# Substitutions in a minibinder against a cyclic nucleotide-binding domain-containing protein

The target was a cyclic nucleotide-binding domain-containing protein from Alphaproteobacteria.

Target sequence: MQRALEMLVMAIDSFVKPMLKLEIFQGLRPLQITEIARRAYRVVYKPGDTIIREDEEGDAAVIIVSGEAVRIAGPALEEPAEAVPEGSLLGEMAMLIETRHSSTIVARTTVRALRIAREDLQDQMAEDAALADHFVQRITARLSTVLESLRAIDSMVADSASIVPASRGTSATQHPIHVH

Starting binder sequence: MLSPRDLRRLRRLRRRIRRRLRSQVPEFFPFIREKARAHPGKDSERALERAKERKKEFEEALDA

This is the structural model for those sequences.
């Protein structure tokens, strides 16, 4: 086996293990995951570098292979900063669809990462029907889960508003008593 | 029972989720359509029909 091929195989293997733990890749064959990693770009971030920026158009997802990052609260600073550990997948939707990043992630230490470009993943899906079916199922499930979360929040907000005794006077209607 | 602080947090979370869905849902159908074009067949046609129905569900939930 040529030296260059051996080094490529060794490098791909080091990135594949973190990918195997990611929910979005569950159910893919190892060869499919290896091909995603082969098409991806290796990048290194220095401490303080911005990995993704809120409201910027995303064109790739980023997997933290080593090092630590921090999610900075949005522009209003309404939420505290959150640690982003090794193995985290950032910008998951951006490798599948056109979207803007919802948060800013900054490298806290030197970060070695794998960048999965949407264009390259789309090319791979065009060549592999099973892979395309996989991501159709995953994006659909993801959006359905987010919708279910929204409905749950709506219900909790509505229940808090409808604890006023007057709302029970309409118990014969379909509103609050059987909403779950 | 939710505290006033927790209710405010839930309302902020709801607003963020709704904004995200409003931006992502319109990209959902084109994604599935492109995959169906790349891999023609009955399974792709069925996926497209399910996607149309799902898109309507998302839009109704966001407008409700």

All structures and binding effects here were predicted by a model, and experiments might show something different.

## Arg18 to Lys, Phe28 to Leu and Leu62 to Phe

With Arg18 to Lys, Phe28 to Leu and Leu62 to Phe, the first candidate greatly underperformed its parent, the starting design, in silico. On the parent's first helix, Arg18 had rested against target Leu150, and Phe28 against target Ile139, Thr140 and Leu143. Leu62, on the second helix, had only grazed target Leu150. The candidate could not be placed reliably on the target, so its contacts offered no explanation.

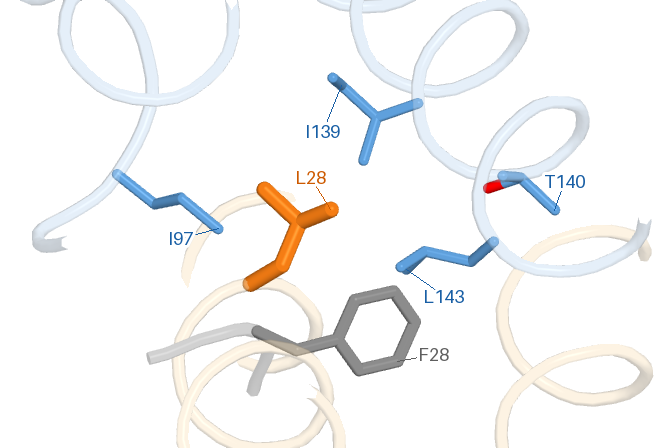
Phe28 to Leu, with the old side chain gray, the new one orange, and target Ile97, Ile139, Thr140 and Leu143 blue. Dashes in these pictures mark polar contacts in a single prediction; the text counts only contacts that most of the models share.

## Ala38 to Ile

The predicted effect of Ala38 to Ile was positive, and this candidate became the parent. At the end of the first helix, alanine had scarcely reached target Ala126, whereas isoleucine sat against it. The larger hydrophobic side chain probably filled a gap, although binder Phe28 lost contact with target Thr140.

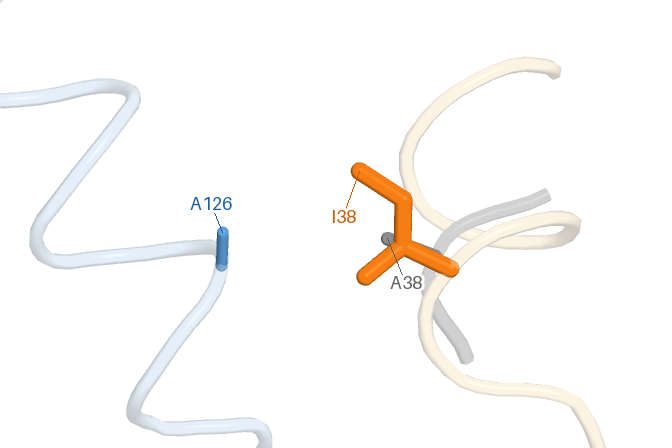
Ala38 to Ile beside target Ala126.

## Leu10 to Trp, Ala47 to Ser and Ala61 to His

Combining Leu10 to Trp, Ala47 to Ser and Ala61 to His had a negative predicted effect. Trp10 met target Ile153 and Met156 as leucine had, and Ser47 made only glancing contact. His61 kept target Leu147 and added Leu150, Arg151 and a hydrogen bond to Asp154. However, binder Arg14 and Ile17 both lost target Leu150, so the added bulk may have displaced existing packing.

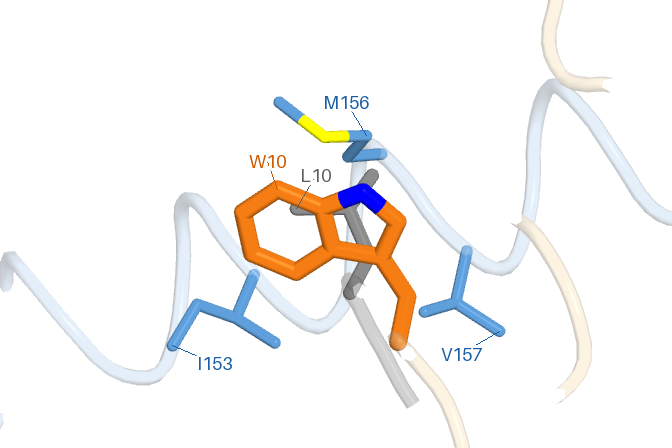
Leu10 to Trp with target Ile153, Met156 and Val157.

## Arg12 to Leu, Arg19 to Ile and Phe58 to Met

Arg12 to Leu, Arg19 to Ile and Phe58 to Met were together about neutral in silico, and the parent stayed. The arginines' salt bridges to target Glu79 and Glu54 disappeared, and Met58 kept target Leu143 but lost Ser144 and Leu147. New contacts from Leu12 to target Ala76 and from binder Phe28 to target Thr140 may have compensated.

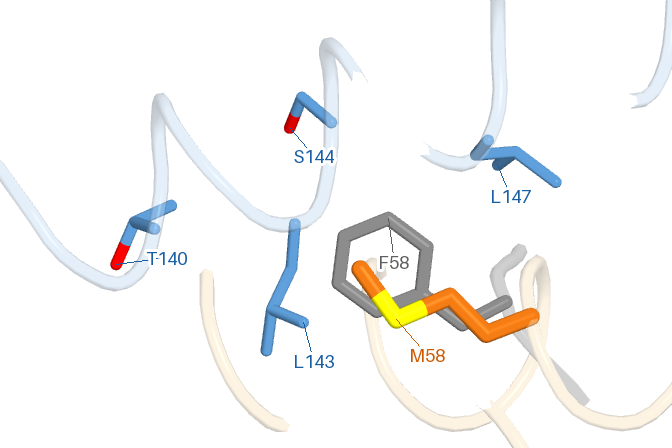
Phe58 to Met with target Thr140, Leu143, Ser144 and Leu147.

## Gln24 to Leu, Phe28 to His and Ala47 to Asn

The candidate carrying Gln24 to Leu, Phe28 to His and Ala47 to Asn outperformed the parent in silico and replaced it. Leu24 gave up target Ile97 and a hydrogen bond to Thr99, but offered a nonpolar partner to target Met93 and Leu143. His28 retained target Ile139 and Leu143 while hydrogen bonding to Thr140. On the second helix, Ala47 had only brushed target Val136; Asn47 lay against it and hydrogen bonded to target Asp133 and Gln137. Better matching of polarity plausibly helped, though no substitution could be credited alone.

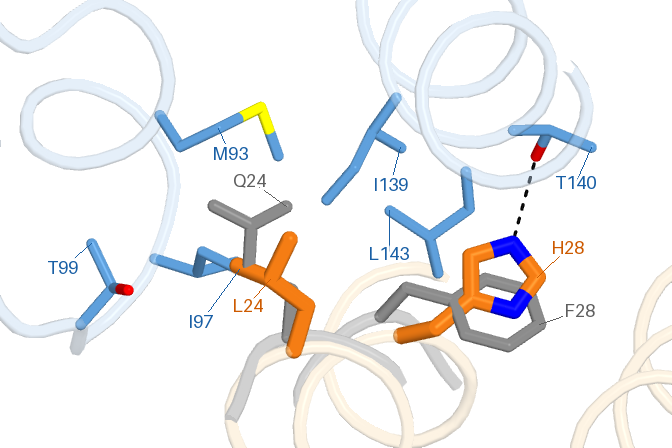
Gln24 to Leu and Phe28 to His with target Met93, Ile97, Thr99, Ile139, Thr140 and Leu143.

## Lys35 to Met

Lys35 to Met had essentially no predicted effect and was not kept. Both side chains reached from the first helix to target Met125, Ala132 and Val136, suggesting that lysine contributed through its hydrocarbon stem more than its charge.

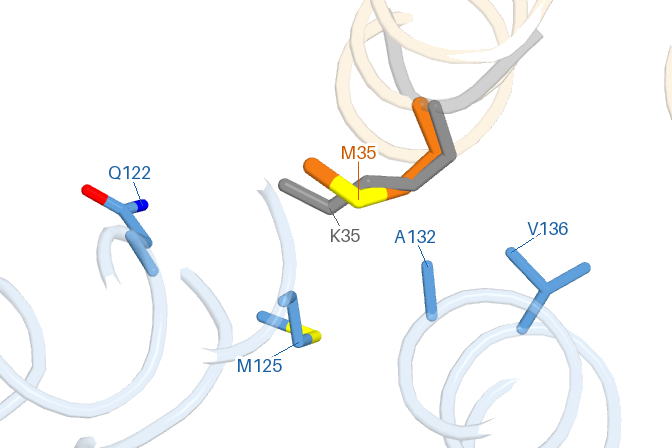
Lys35 to Met with target Gln122, Met125, Ala132 and Val136.

## Lys35 to Met, Arg54 to Leu and Glu57 to Ala

A candidate with Lys35 to Met, Arg54 to Leu and Glu57 to Ala roughly matched the parent in silico and was set aside. Met35 again preserved lysine's contacts. Leu54 exchanged a hydrogen bond to target Ser144 for packing against Leu143 and Ser144, while Ala57 lost the salt bridge to target Arg151. Those polar links seemed dispensable, or were offset by new hydrogen bonds from binder Arg20 to the target loop around Thr99.

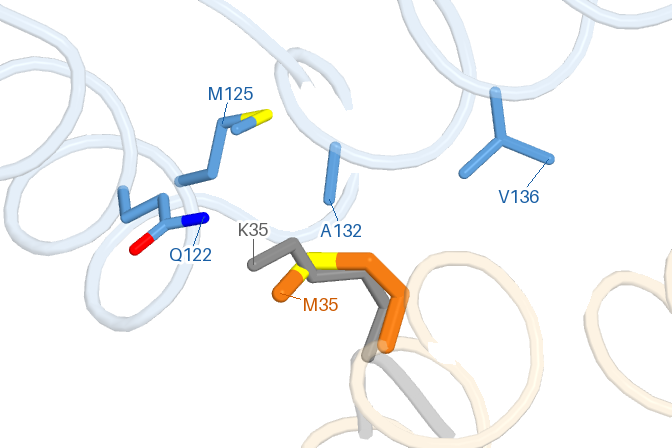
Lys35 to Met among target Gln122, Met125, Ala132 and Val136.

## Leu7 to Glu, Ile17 to Leu and Arg54 to Leu

The predicted effect of Leu7 to Glu, Ile17 to Leu and Arg54 to Leu was negative. Glu7 hydrogen bonded to target Ser160 but abandoned Val157. Leu17 spread from target Leu150 to Ser149 and Ile153. Leu54 met target Thr140 and Ser144, while binder His28 and Asn47 lost their hydrogen bonds to target Thr140 and Gln137, respectively. Either those losses or the charge introduced beside a hydrophobic patch could have been responsible.

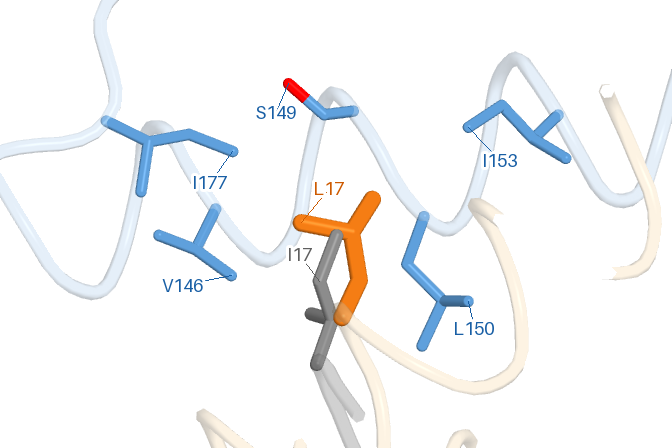
Ile17 to Leu with target Val146, Ser149, Leu150, Ile153 and Ile177.

## Arg9 to Lys, Arg16 to Glu and His39 to Asp

Together, Arg9 to Lys, Arg16 to Glu and His39 to Asp had a strongly negative predicted effect. Binder position 9 remained marginal. Glu16 found the backbone of target Ala76 but forfeited the salt bridge to Glu54. In the binder's connecting loop, Asp39 kept target Ala129 but lost Ala126 and the hydrogen bond to the Met125 backbone. Both new carboxylates probably suited these acidic parts of the target poorly.

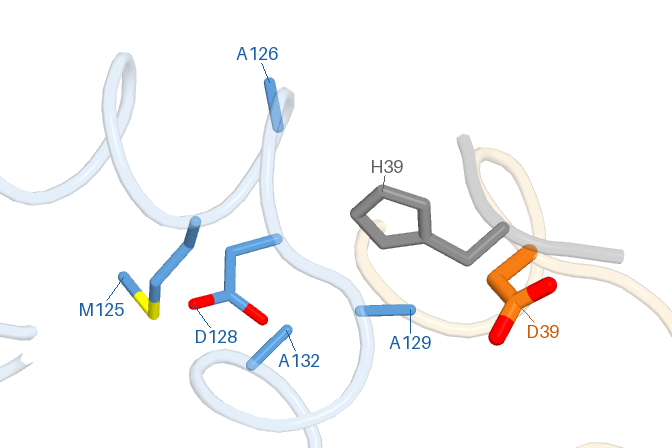
His39 to Asp with target Met125, Ala126, Asp128, Ala129 and Ala132.

## Phe31 to Leu

Phe31 to Leu alone underperformed the parent in silico. The ring, on the first helix, had occupied a hydrophobic pocket formed by target Leu96, Ile97, Met125, Phe135, Val136 and Ile139. Leucine reached only Ile97, Val136 and Ile139, and apparently left the pocket underfilled. Binder Asn47 also lost its hydrogen bond to target Asp133.

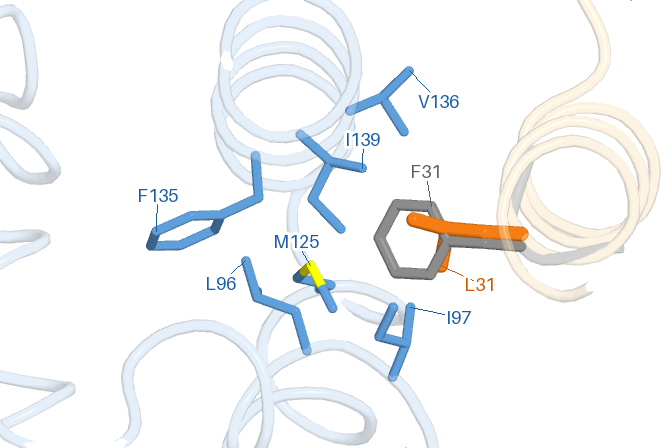
Phe31 to Leu with target Leu96, Ile97, Met125, Phe135, Val136 and Ile139.

## Arg14 to Tyr, Phe31 to Leu and Asp43 to Lys

With Arg14 to Tyr, Phe31 to Leu and Asp43 to Lys, the candidate underperformed by a wide margin in silico. No dependable binding arrangement emerged. In the parent, Arg14 had formed a salt bridge with target Asp154 and lain across Leu150, Ile153 and Val157, whereas binder Asp43 had no consistent target partner. Removing that arginine may have compounded the cost of Leu31, though an effect of Lys43 could not be excluded.

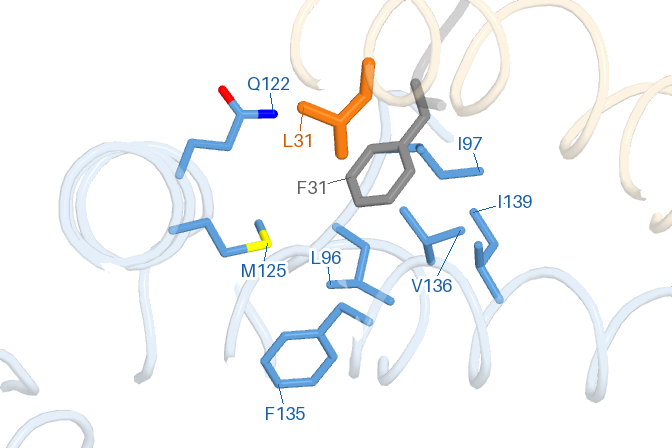
Phe31 to Leu, with the candidate superposed on the parent's pose, near target Leu96, Ile97, Met125, Phe135, Val136 and Ile139.

## Ile17 to Leu

By itself, Ile17 to Leu was about neutral in silico and was not carried forward. Leucine retained target Leu150 and added Val146 and Ser149, while binder Arg11 lost target Val157. The site seemed to accept either isomer, making Leu17 an unlikely sole cause of the earlier setback with Glu7 and Leu54.

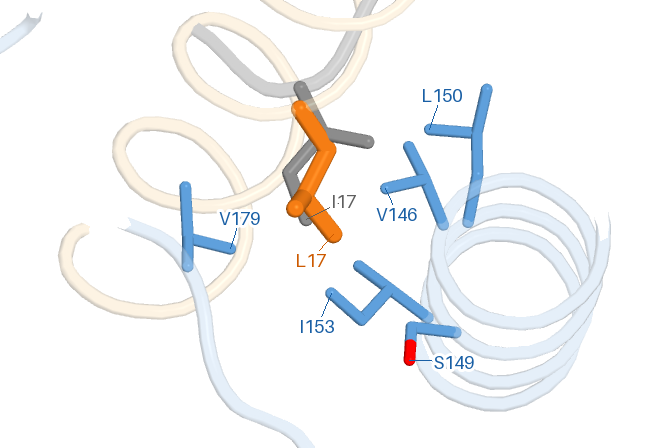
Ile17 to Leu beside target Val146, Ser149, Leu150, Ile153 and Val179.

## Leu13 to Phe, Glu27 to Asp and Asn47 to His

For Leu13 to Phe, Glu27 to Asp and Asn47 to His, the predicted effect was large and negative. Phe13 kept target Ile153 but lost Ile177, and Asp27 still met target Ile97. His47 hydrogen bonded to target Asp133 but no longer to Gln137, and binder His28 lost its bond to target Thr140. Disruption of these polar contacts may have contributed, though it did not clearly explain so large a drop.

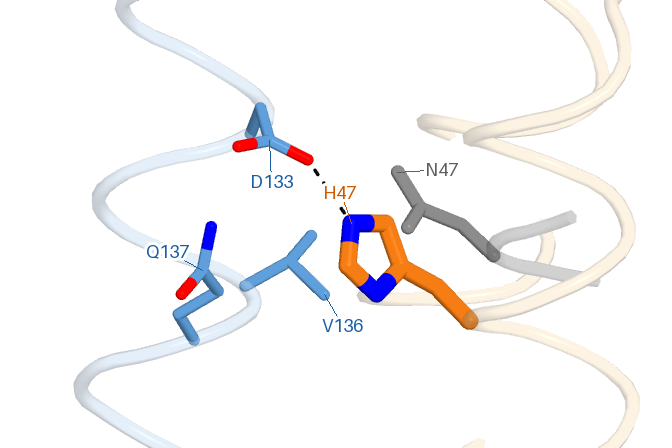
Asn47 to His with target Asp133, Val136 and Gln137.

## Arg9 to Glu, Arg20 to Glu and Arg54 to Met

Arg9 to Glu, Arg20 to Glu and Arg54 to Met left predicted performance about level, so the parent remained. Glu20 turned a like-charge pairing with target Arg142 into a salt bridge, while Glu9 made no lasting contact. Met54 lay against target Thr140 and Ser144 without arginine's hydrogen bond. Packing lost elsewhere, at target Leu147, Val157 and Ser160, may have cancelled any electrostatic gain.

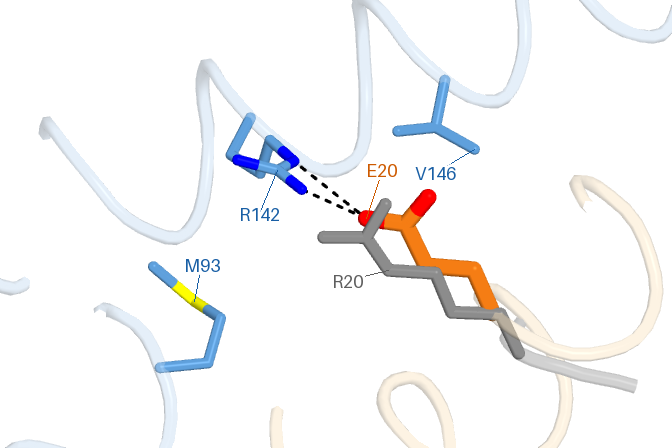
Arg20 to Glu with target Met93, Arg142 and Val146.

## Ile38 to Tyr

Ile38 to Tyr made little difference in silico and was not adopted. Tyrosine rested on target Ala126 just as isoleucine had. Reaching that residue appeared to be enough, since the larger ring found no further partner.

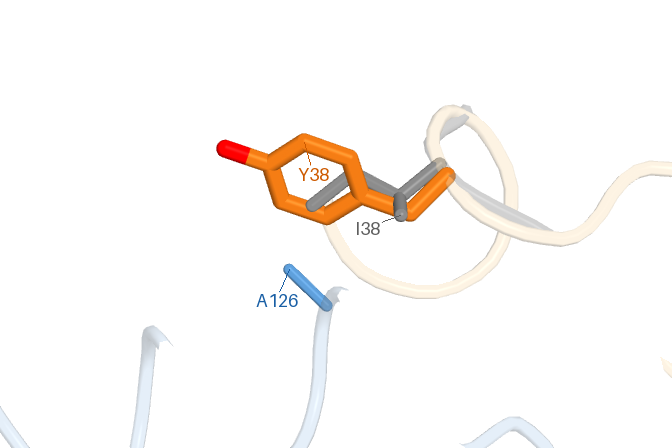
Ile38 to Tyr beside target Ala126.

## The design with Gln24 to Leu, Phe28 to His, Ala38 to Ile and Ala47 to Asn

The best design carried these four substitutions. It far outperformed the starting binder in silico, and its interface was predicted with confidence.

Final binder sequence: MLSPRDLRRLRRLRRRIRRRLRSLVPEHFPFIREKARIHPGKDSERNLERAKERKKEFEEALDA

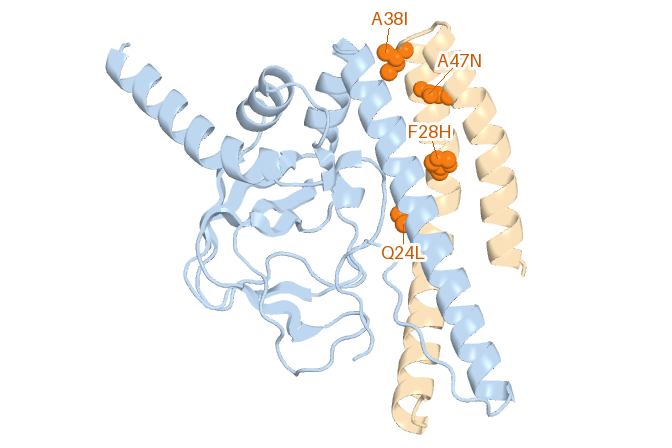
The final complex, with the target pale blue, the binder pale orange and the substituted side chains as orange spheres.

## What the predictions favored

The predictions favored a hydrophobic binder face with Phe31 filling the pocket around target Leu96, Met125 and Phe135. Binder Leu7, Leu10, Leu13, Ile17, Leu21, Leu24 and Phe58 covered the target helix from Leu143 to Ser160. Binder position 38 did better with a side chain long enough to reach target Ala126, while position 35 accepted lysine or methionine.

The favored polar contacts, examined only in combinations, joined binder His28 to target Thr140, Asn47 to target Asp133 and Gln137, and His39 to the target Met125 backbone. Binder Arg14 and Arg16 supplied positive charges opposite target Asp154 and Glu54.

The clearest thing to avoid was shrinking Phe31 to leucine. The predictions also disfavored combinations that put acids at binder positions 7, 16 or 39, removed Arg14, or added bulky rings at the expense of neighboring contacts.